The target is the phosphotransferase system mannitol/fructose-specific IIA domain (Ntr-type) from Betaproteobacteria.

Target sequence: MSLIAELLPPSNVVIDLDASSKKRVFEQAGLLFENNHGIAHSVVFDSLFSRERLGSTGLGQGIAIPHGRIKGLKDAAGAFLRLATPVQFDAPDGRPVNMLFVLLVPEQANERHLQLLSELAQMFSDRDFRERLLDAPDAATIHSLFASWGPHATDERRAAV

Starting binder sequence: SVLTPEERRRLVKIEKRRFRALIRATKRLIRSTPDTKDGRADMKRLRKLIKRLKYRKKYATDPEDARQKIGILGNGVKILYIDYLN

All structures and changes in binding described here are computed predictions, not laboratory measurements.

What does Asp62Ala do in the loop leading into the binder's third helix?

It ranks far worse than the starting design, which remains the current lead. Asp62 forms a salt bridge with the target's Arg127, a pairing that alanine cannot make. The variant cannot be placed reliably on the target, so its contacts are unknown, but the missing negative charge is a plausible cause.

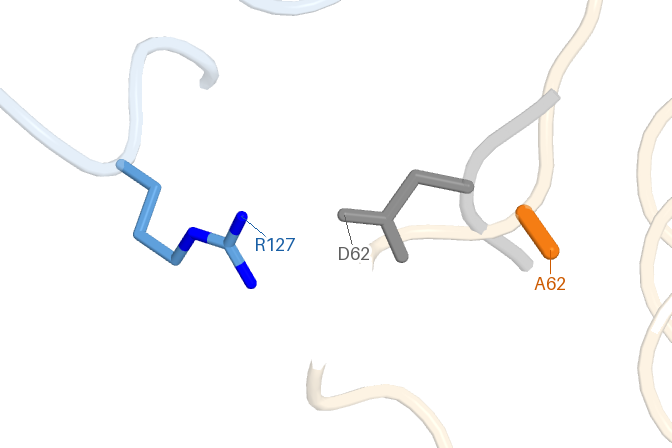
Asp62Ala overlaid on the starting design's pose, with the old side chain in gray, the new one in orange and the target's Arg127 in blue. Here and below, any dashes link polar atoms that lie close in one sampled model; only those that persist from model to model count as bonds in the text.

How does Arg56Asp, a charge reversal in the second helix, fare?

The calculation strongly favors it, and the variant becomes the current lead. Arg56 only grazes the target's Ser125, and aspartate makes no consistent contact, so direct interactions do not explain the gain. One possibility is that this helix, rich in lysine and arginine, benefits from carrying less positive charge.

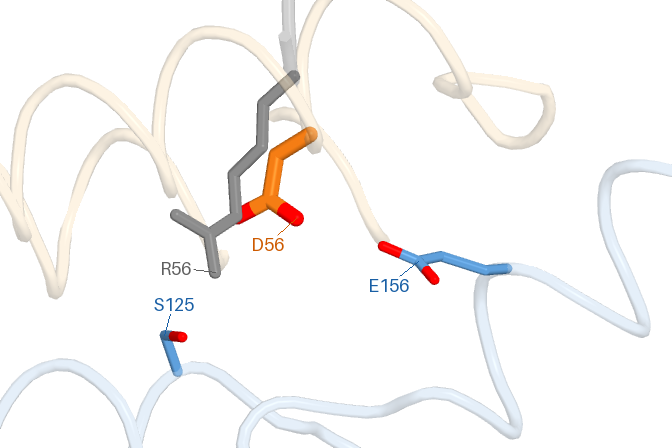
Arg56Asp with the target's Ser125 and Glu156.

What happens when Tyr84Phe removes a hydroxyl near the end of the third helix?

The variant scores below the current lead, so tyrosine stays. Neither ring is in steady contact with the target, which leaves the drop unexplained by the interface. The hydroxyl may matter to the binder's own structure or its exposure to water.

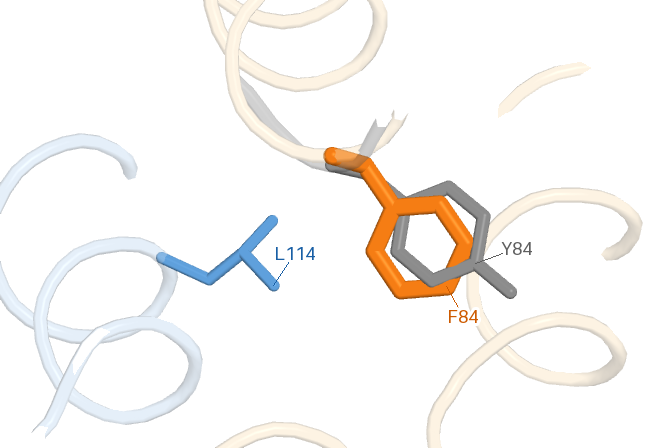
Tyr84Phe with the target's Leu114.

What is the effect of Ile72Tyr, in the middle of the third helix?

It is heavily disfavored and is not kept. Ile72 nestles among the target's Leu59, Gln61, Phe124, Ser125 and Arg130, where the leucine and phenylalanine offer good partners for a nonpolar side chain. With tyrosine, the prediction finds no dependable arrangement of the complex. The larger, rigid ring probably fits this site poorly.

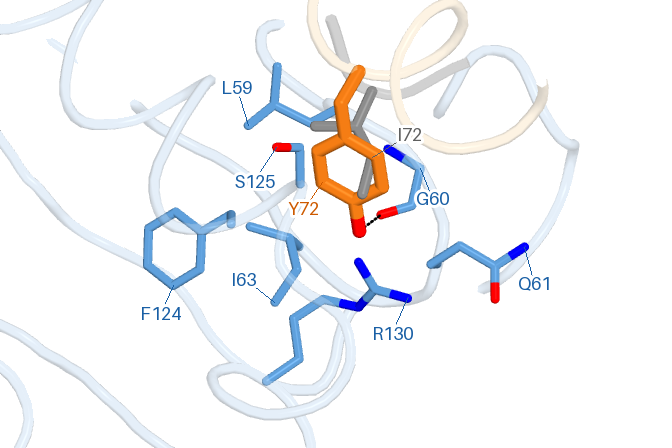
Ile72Tyr among target residues including Leu59, Gln61, Phe124, Ser125 and Arg130.

Where does Leu49Ile, an exchange of isomers in the second helix, rank?

It ranks better than the current lead and is carried forward with Arg56Asp. Leucine rests against the target's Gln122, whereas isoleucine only brushes the target's Ser118. A lighter contact is no obvious reason for a gain. Branching closer to the backbone may change how this helix settles against its neighbors.

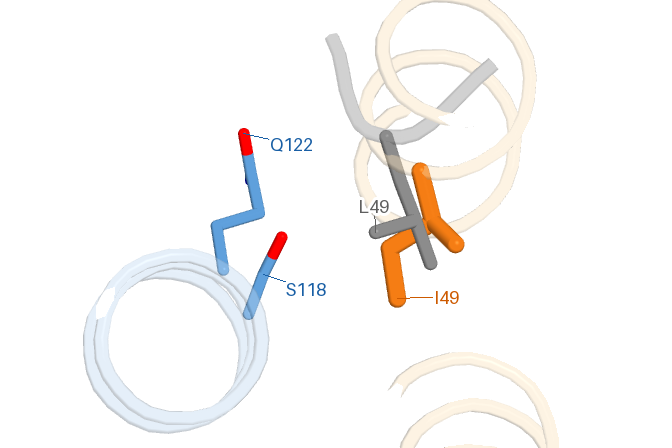
Leu49Ile with the target's Ser118 and Gln122.

How does the design respond to Leu73Gly in the third helix?

It scores far below the current lead, and leucine is retained. Leu73 lies against the target's Gln122 and Ser125, while the glycine variant has no trustworthy placement from which to read contacts. Glycine removes the packing surface and tends to destabilize helices, and either effect could contribute.

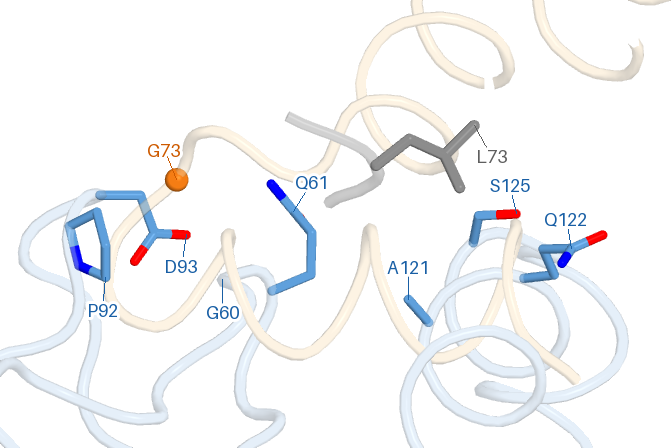
Leu73Gly overlaid on the current lead's pose, with target residues including Ala121, Gln122 and Ser125.

What comes of Gln68Ser, which shortens a polar side chain early in the third helix?

The two designs rank about level, so the current lead stands. Gln68 touches the target's Gln61 and hydrogen-bonds to its Arg130, and serine keeps only the Gln61 contact. Elsewhere, binder Tyr55 meets target Asp155, and binder Arg67 is no longer close to the like-charged target Arg95. The hydrogen bond may be dispensable, or these shifts may offset its loss.

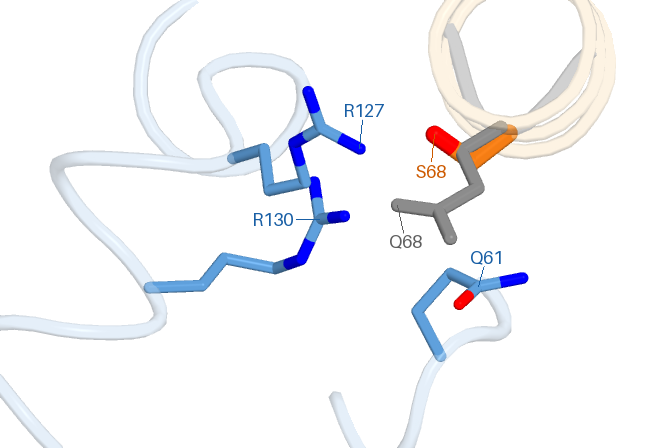
Gln68Ser with the target's Gln61, Arg127 and Arg130.

What about Asn86Trp, at the binder's C-terminus?

The calculation has no clear preference, and asparagine stays. Both side chains lean on the target's Leu54. Tryptophan offers much more nonpolar surface but finds no additional partner, perhaps because little of it can be buried at the end of the chain.

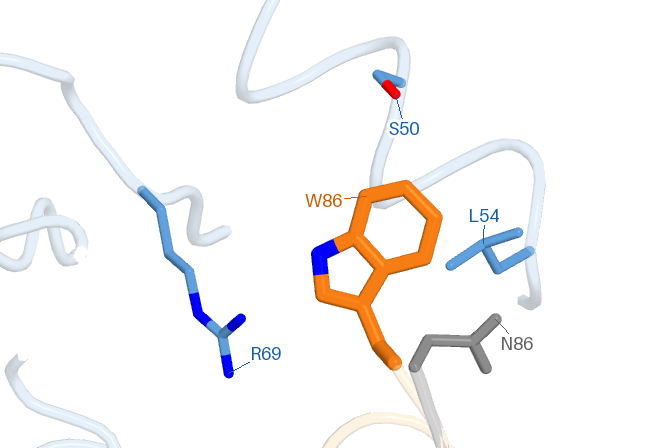
Asn86Trp with the target's Ser50, Leu54 and Arg69.

How does Tyr55His, in the second helix, compare with the current lead?

It scores about the same and is not adopted. Tyr55 hydrogen-bonds to the backbone of the target's Thr154, while histidine sits against the target's His152 instead. Both partners lie near the target's C-terminus, where one contact seems to serve about as well as the other.

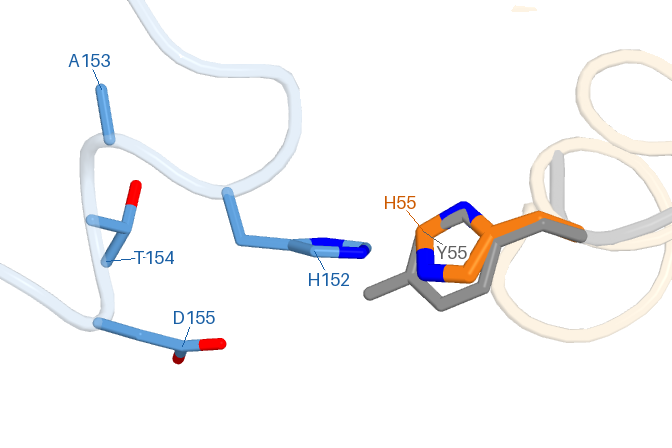
Tyr55His with the target's His152, Ala153, Thr154 and Asp155.

What does the calculation make of Lys69His in the third helix?

It disfavors the mutation, so lysine remains. Either residue packs against the target's Ser125 and hydrogen-bonds to its backbone. The differences appear nearby, where binder Arg52 stops packing against target Gln122, as does binder Asp65 against target Arg127. A ring in place of a flexible chain may disturb the fit of its neighbors while preserving its own contacts.

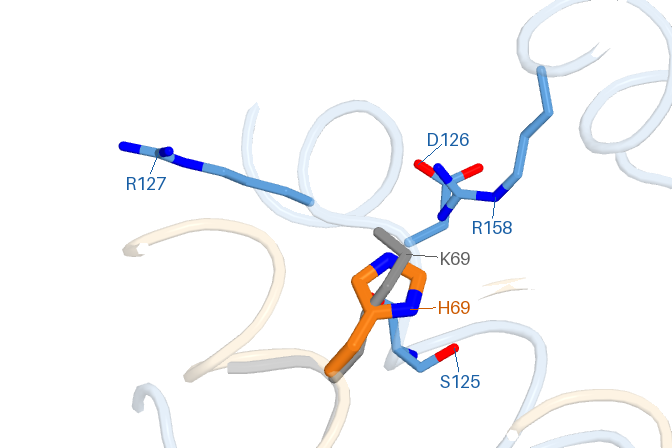
Lys69His with the target's Ser125, Asp126, Arg127 and Arg158.

How does Ile72Phe, a ring without tyrosine's hydroxyl, fare in the third helix?

It ranks far worse, and isoleucine is kept. Phenylalanine retains all of isoleucine's partners and also reaches the target's Gly60 and Ile63. However, binder Lys69 loses its hydrogen bond to the backbone of target Ser125, and binder Asp83 no longer packs against target His113. Since both aromatic replacements fare badly, bulk or shape is a likelier problem than the hydroxyl. Touching more of the target need not mean fitting it better.

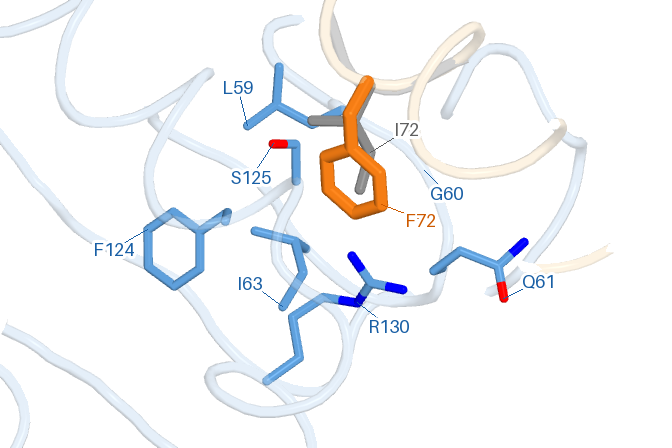
Ile72Phe among target residues including Leu59, Gly60, Ile63, Phe124 and Ser125.

What follows from Leu80Tyr, farther along the third helix?

This variant scores far below the current lead and is set aside. Leu80 fits against Leu114, Leu117 and Ser118 on a target helix, but tyrosine keeps only Leu114. The binder also loses Asp42's contact with target Leu114, Lys69's hydrogen bond to target Ser125 and Ile82's contact with target Arg51, while its Asp38 comes near the like-charged target Glu111. A large ring with a polar tip seems to suit this leucine patch poorly, shifting the wider interface.

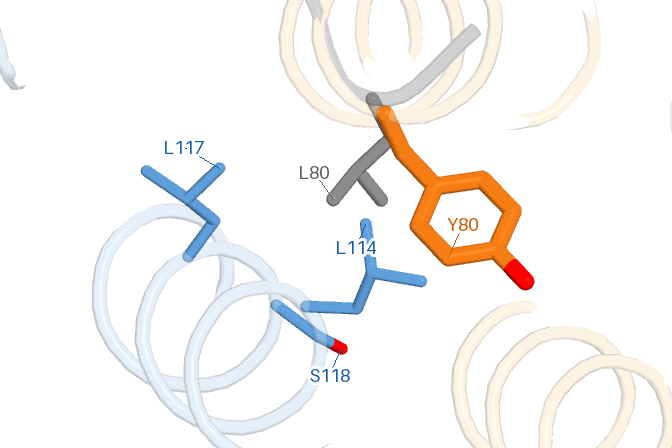
Leu80Tyr with the target's Leu114, Leu117 and Ser118.

Where does Arg67Lys, near the start of the third helix, leave the design?

Its ranking is essentially unchanged, and arginine stays. Arg67 lies close to the target's Arg95, a potentially repulsive pairing, whereas lysine has no persistent target contact. The repulsion may cost little, although lysine is also positive, so this round does not test removing the charge.

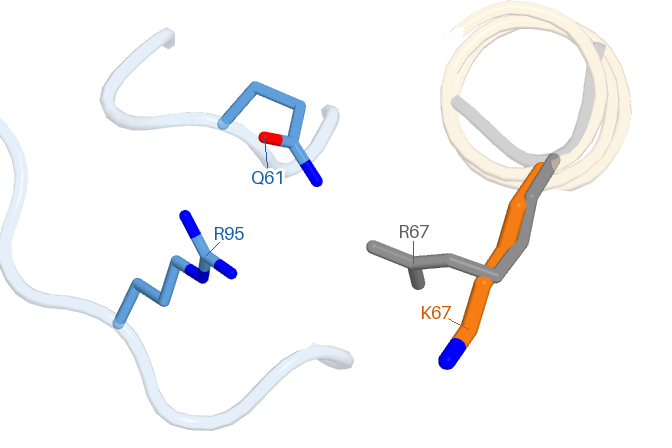
Arg67Lys with the target's Gln61 and Arg95.

What is the result of Arg52Asn in the second helix?

It ranks worse than the current lead and is dropped. Arginine lies against the target's Gln122, and asparagine keeps that contact while adding a hydrogen bond to it. Meanwhile, binder Asp65 stops packing against target Arg127. The local contacts do not explain the decline, but arginine's reach or charge may be worth more than the new bond.

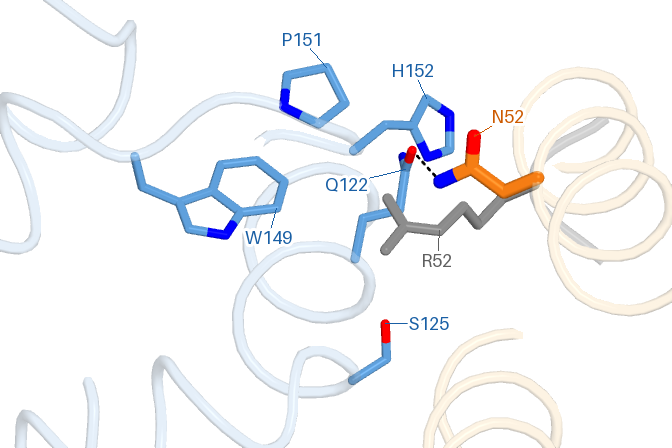
Arg52Asn with target residues including Gln122, Ser125 and Trp149.

What happens when Asp83Tyr trades a charge for a ring late in the third helix?

The variant scores on a par with the current lead, which keeps its aspartate. Asp83 forms a salt bridge with the target's Arg51 and hydrogen bonds with its His67 and His113. Tyrosine retains the His113 bond and spreads across the target's His67, Arg69, His113, Leu114 and Leu117. Elsewhere, binder Arg52 gains hydrogen bonds to target Gln122 and Ser125, binder Ile79 reaches target Leu59, and binder Lys69 loses its bond to target Ser125. The added contacts plausibly compensate for the lost polar ones.

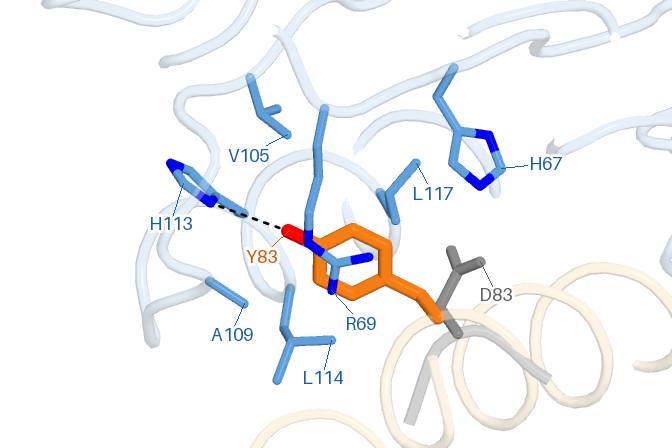
Asp83Tyr among target residues including His67, Arg69, His113, Leu114 and Leu117.

How does Ile82Gln, at the neighboring position, rank?

It is neither favored nor disfavored, so isoleucine is retained. Ile82 rests on the target's Arg51 and Leu54, and glutamine replaces that packing with a hydrogen bond to the same arginine. Arginine has both a hydrocarbon stem and a polar tip, which may be why either kind of partner serves.

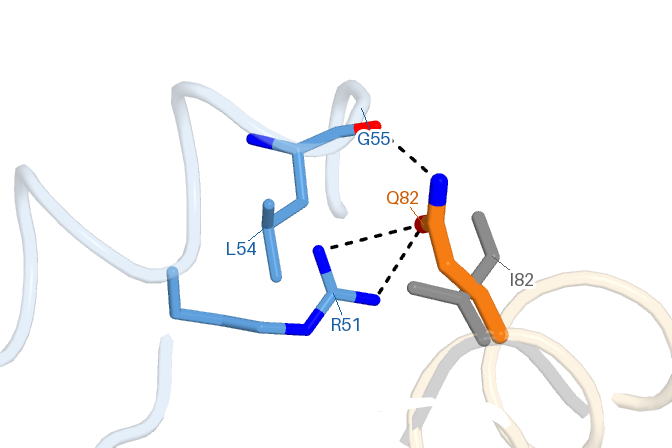
Ile82Gln with the target's Arg51, Leu54 and Gly55.

What does Arg45Gln do in the second helix?

It scores above the current lead and is kept alongside Leu49Ile+Arg56Asp. Arg45 forms a salt bridge with the target's Glu111 and lies against its Leu114 and Gln115. Glutamine gives up the bridge, keeps the packing, and both touches and hydrogen-bonds to the target's Ser118. Binder Arg52 also gains hydrogen bonds to target Ser125 and the backbone of target Gln122, while binder Asp42 parts from target Leu114. The shorter, neutral side chain may let the two facing helices align more comfortably.

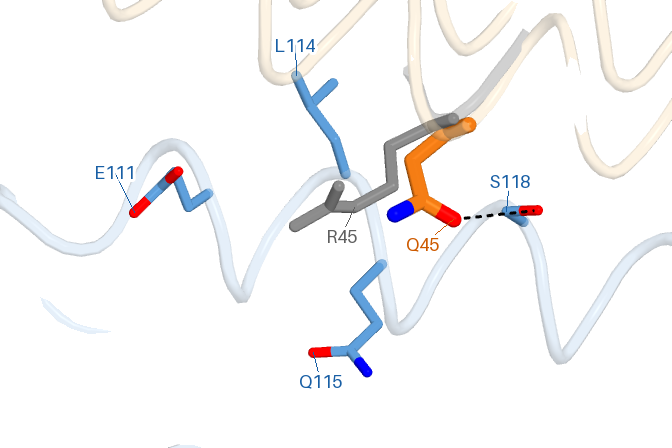
Arg45Gln with the target's Glu111, Leu114, Gln115 and Ser118.

How does the design respond to Ile79Tyr in the third helix?

It ranks about even with the current lead, and the mutation is not taken up. Ile79 contacts the target's Thr57 and Ile65. Tyrosine instead lies along the target's Thr57, Gly58 and Leu59 and hydrogen-bonds to the backbone of its Ser56 and Gly58. Binder Asp42, Ile49 and Asp83 gain packing against target Leu114, Gln122 and Leu117, respectively. However, binder Leu80 leaves target Leu117, and binder Ile82 and Asp83 stop packing against target Arg51. The gains and losses appear to cancel.

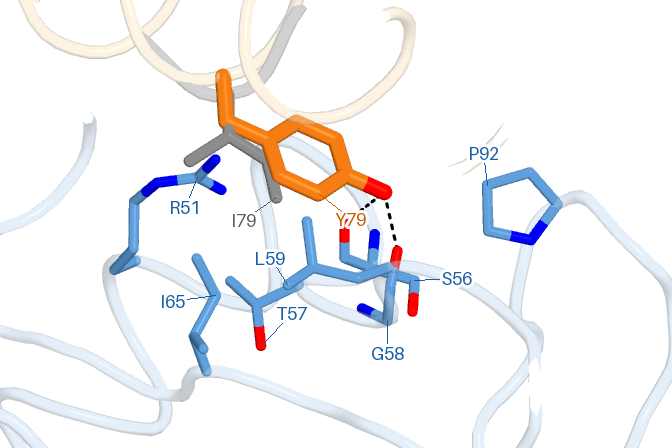
Ile79Tyr with target residues including Ser56, Thr57, Gly58, Leu59 and Ile65.

Which design ranks best overall?

The variant carrying Arg45Gln+Leu49Ile+Arg56Asp leads the series and ranks far better than the starting design. All three mutations lie in the second helix.

Its sequence is: SVLTPEERRRLVKIEKRRFRALIRATKRLIRSTPDTKDGRADMKQLRKIIKRLKYDKKYATDPEDARQKIGILGNGVKILYIDYLN

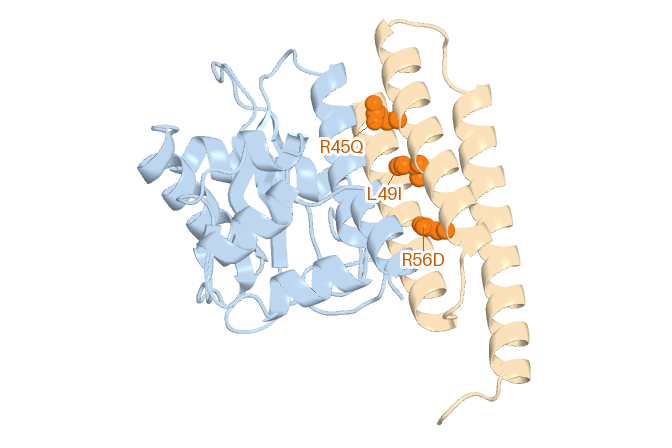
The whole final complex, with the target in pale blue, the binder in pale orange and the side chains of Arg45Gln+Leu49Ile+Arg56Asp as orange spheres.

What does this target want from a binder?

The predictions favor branched, nonpolar side chains along the binder's third helix: Ile72 against the target's Leu59 and Phe124, Leu73 against its Gln122 and Ser125, and Leu80 against its Leu114 and Leu117. They also favor keeping the binder's acidic Asp62, which joins Asp65 in pairing with target Arg127, and the long, basic Arg52 and Lys69 near target Ser125. On the second helix, the calculation prefers a neutral glutamine at 45 that bonds to target Ser118, along with isoleucine at 49 and aspartate at 56, although contacts do not explain the latter two preferences.

Binder positions 55, 67, 68, 79, 82, 83 and 86 each tolerate the one replacement tried, without a clear gain. The changes most costly to predicted binding are aromatic rings at 72, tyrosine at 80, glycine at 73 and alanine at 62, with smaller penalties for asparagine at 52, histidine at 69 and phenylalanine at 84. Overall, the predictions favor preserving the fit of the third helix while adjusting the second, and an extra contact or hydrogen bond alone does not ensure a better ranking.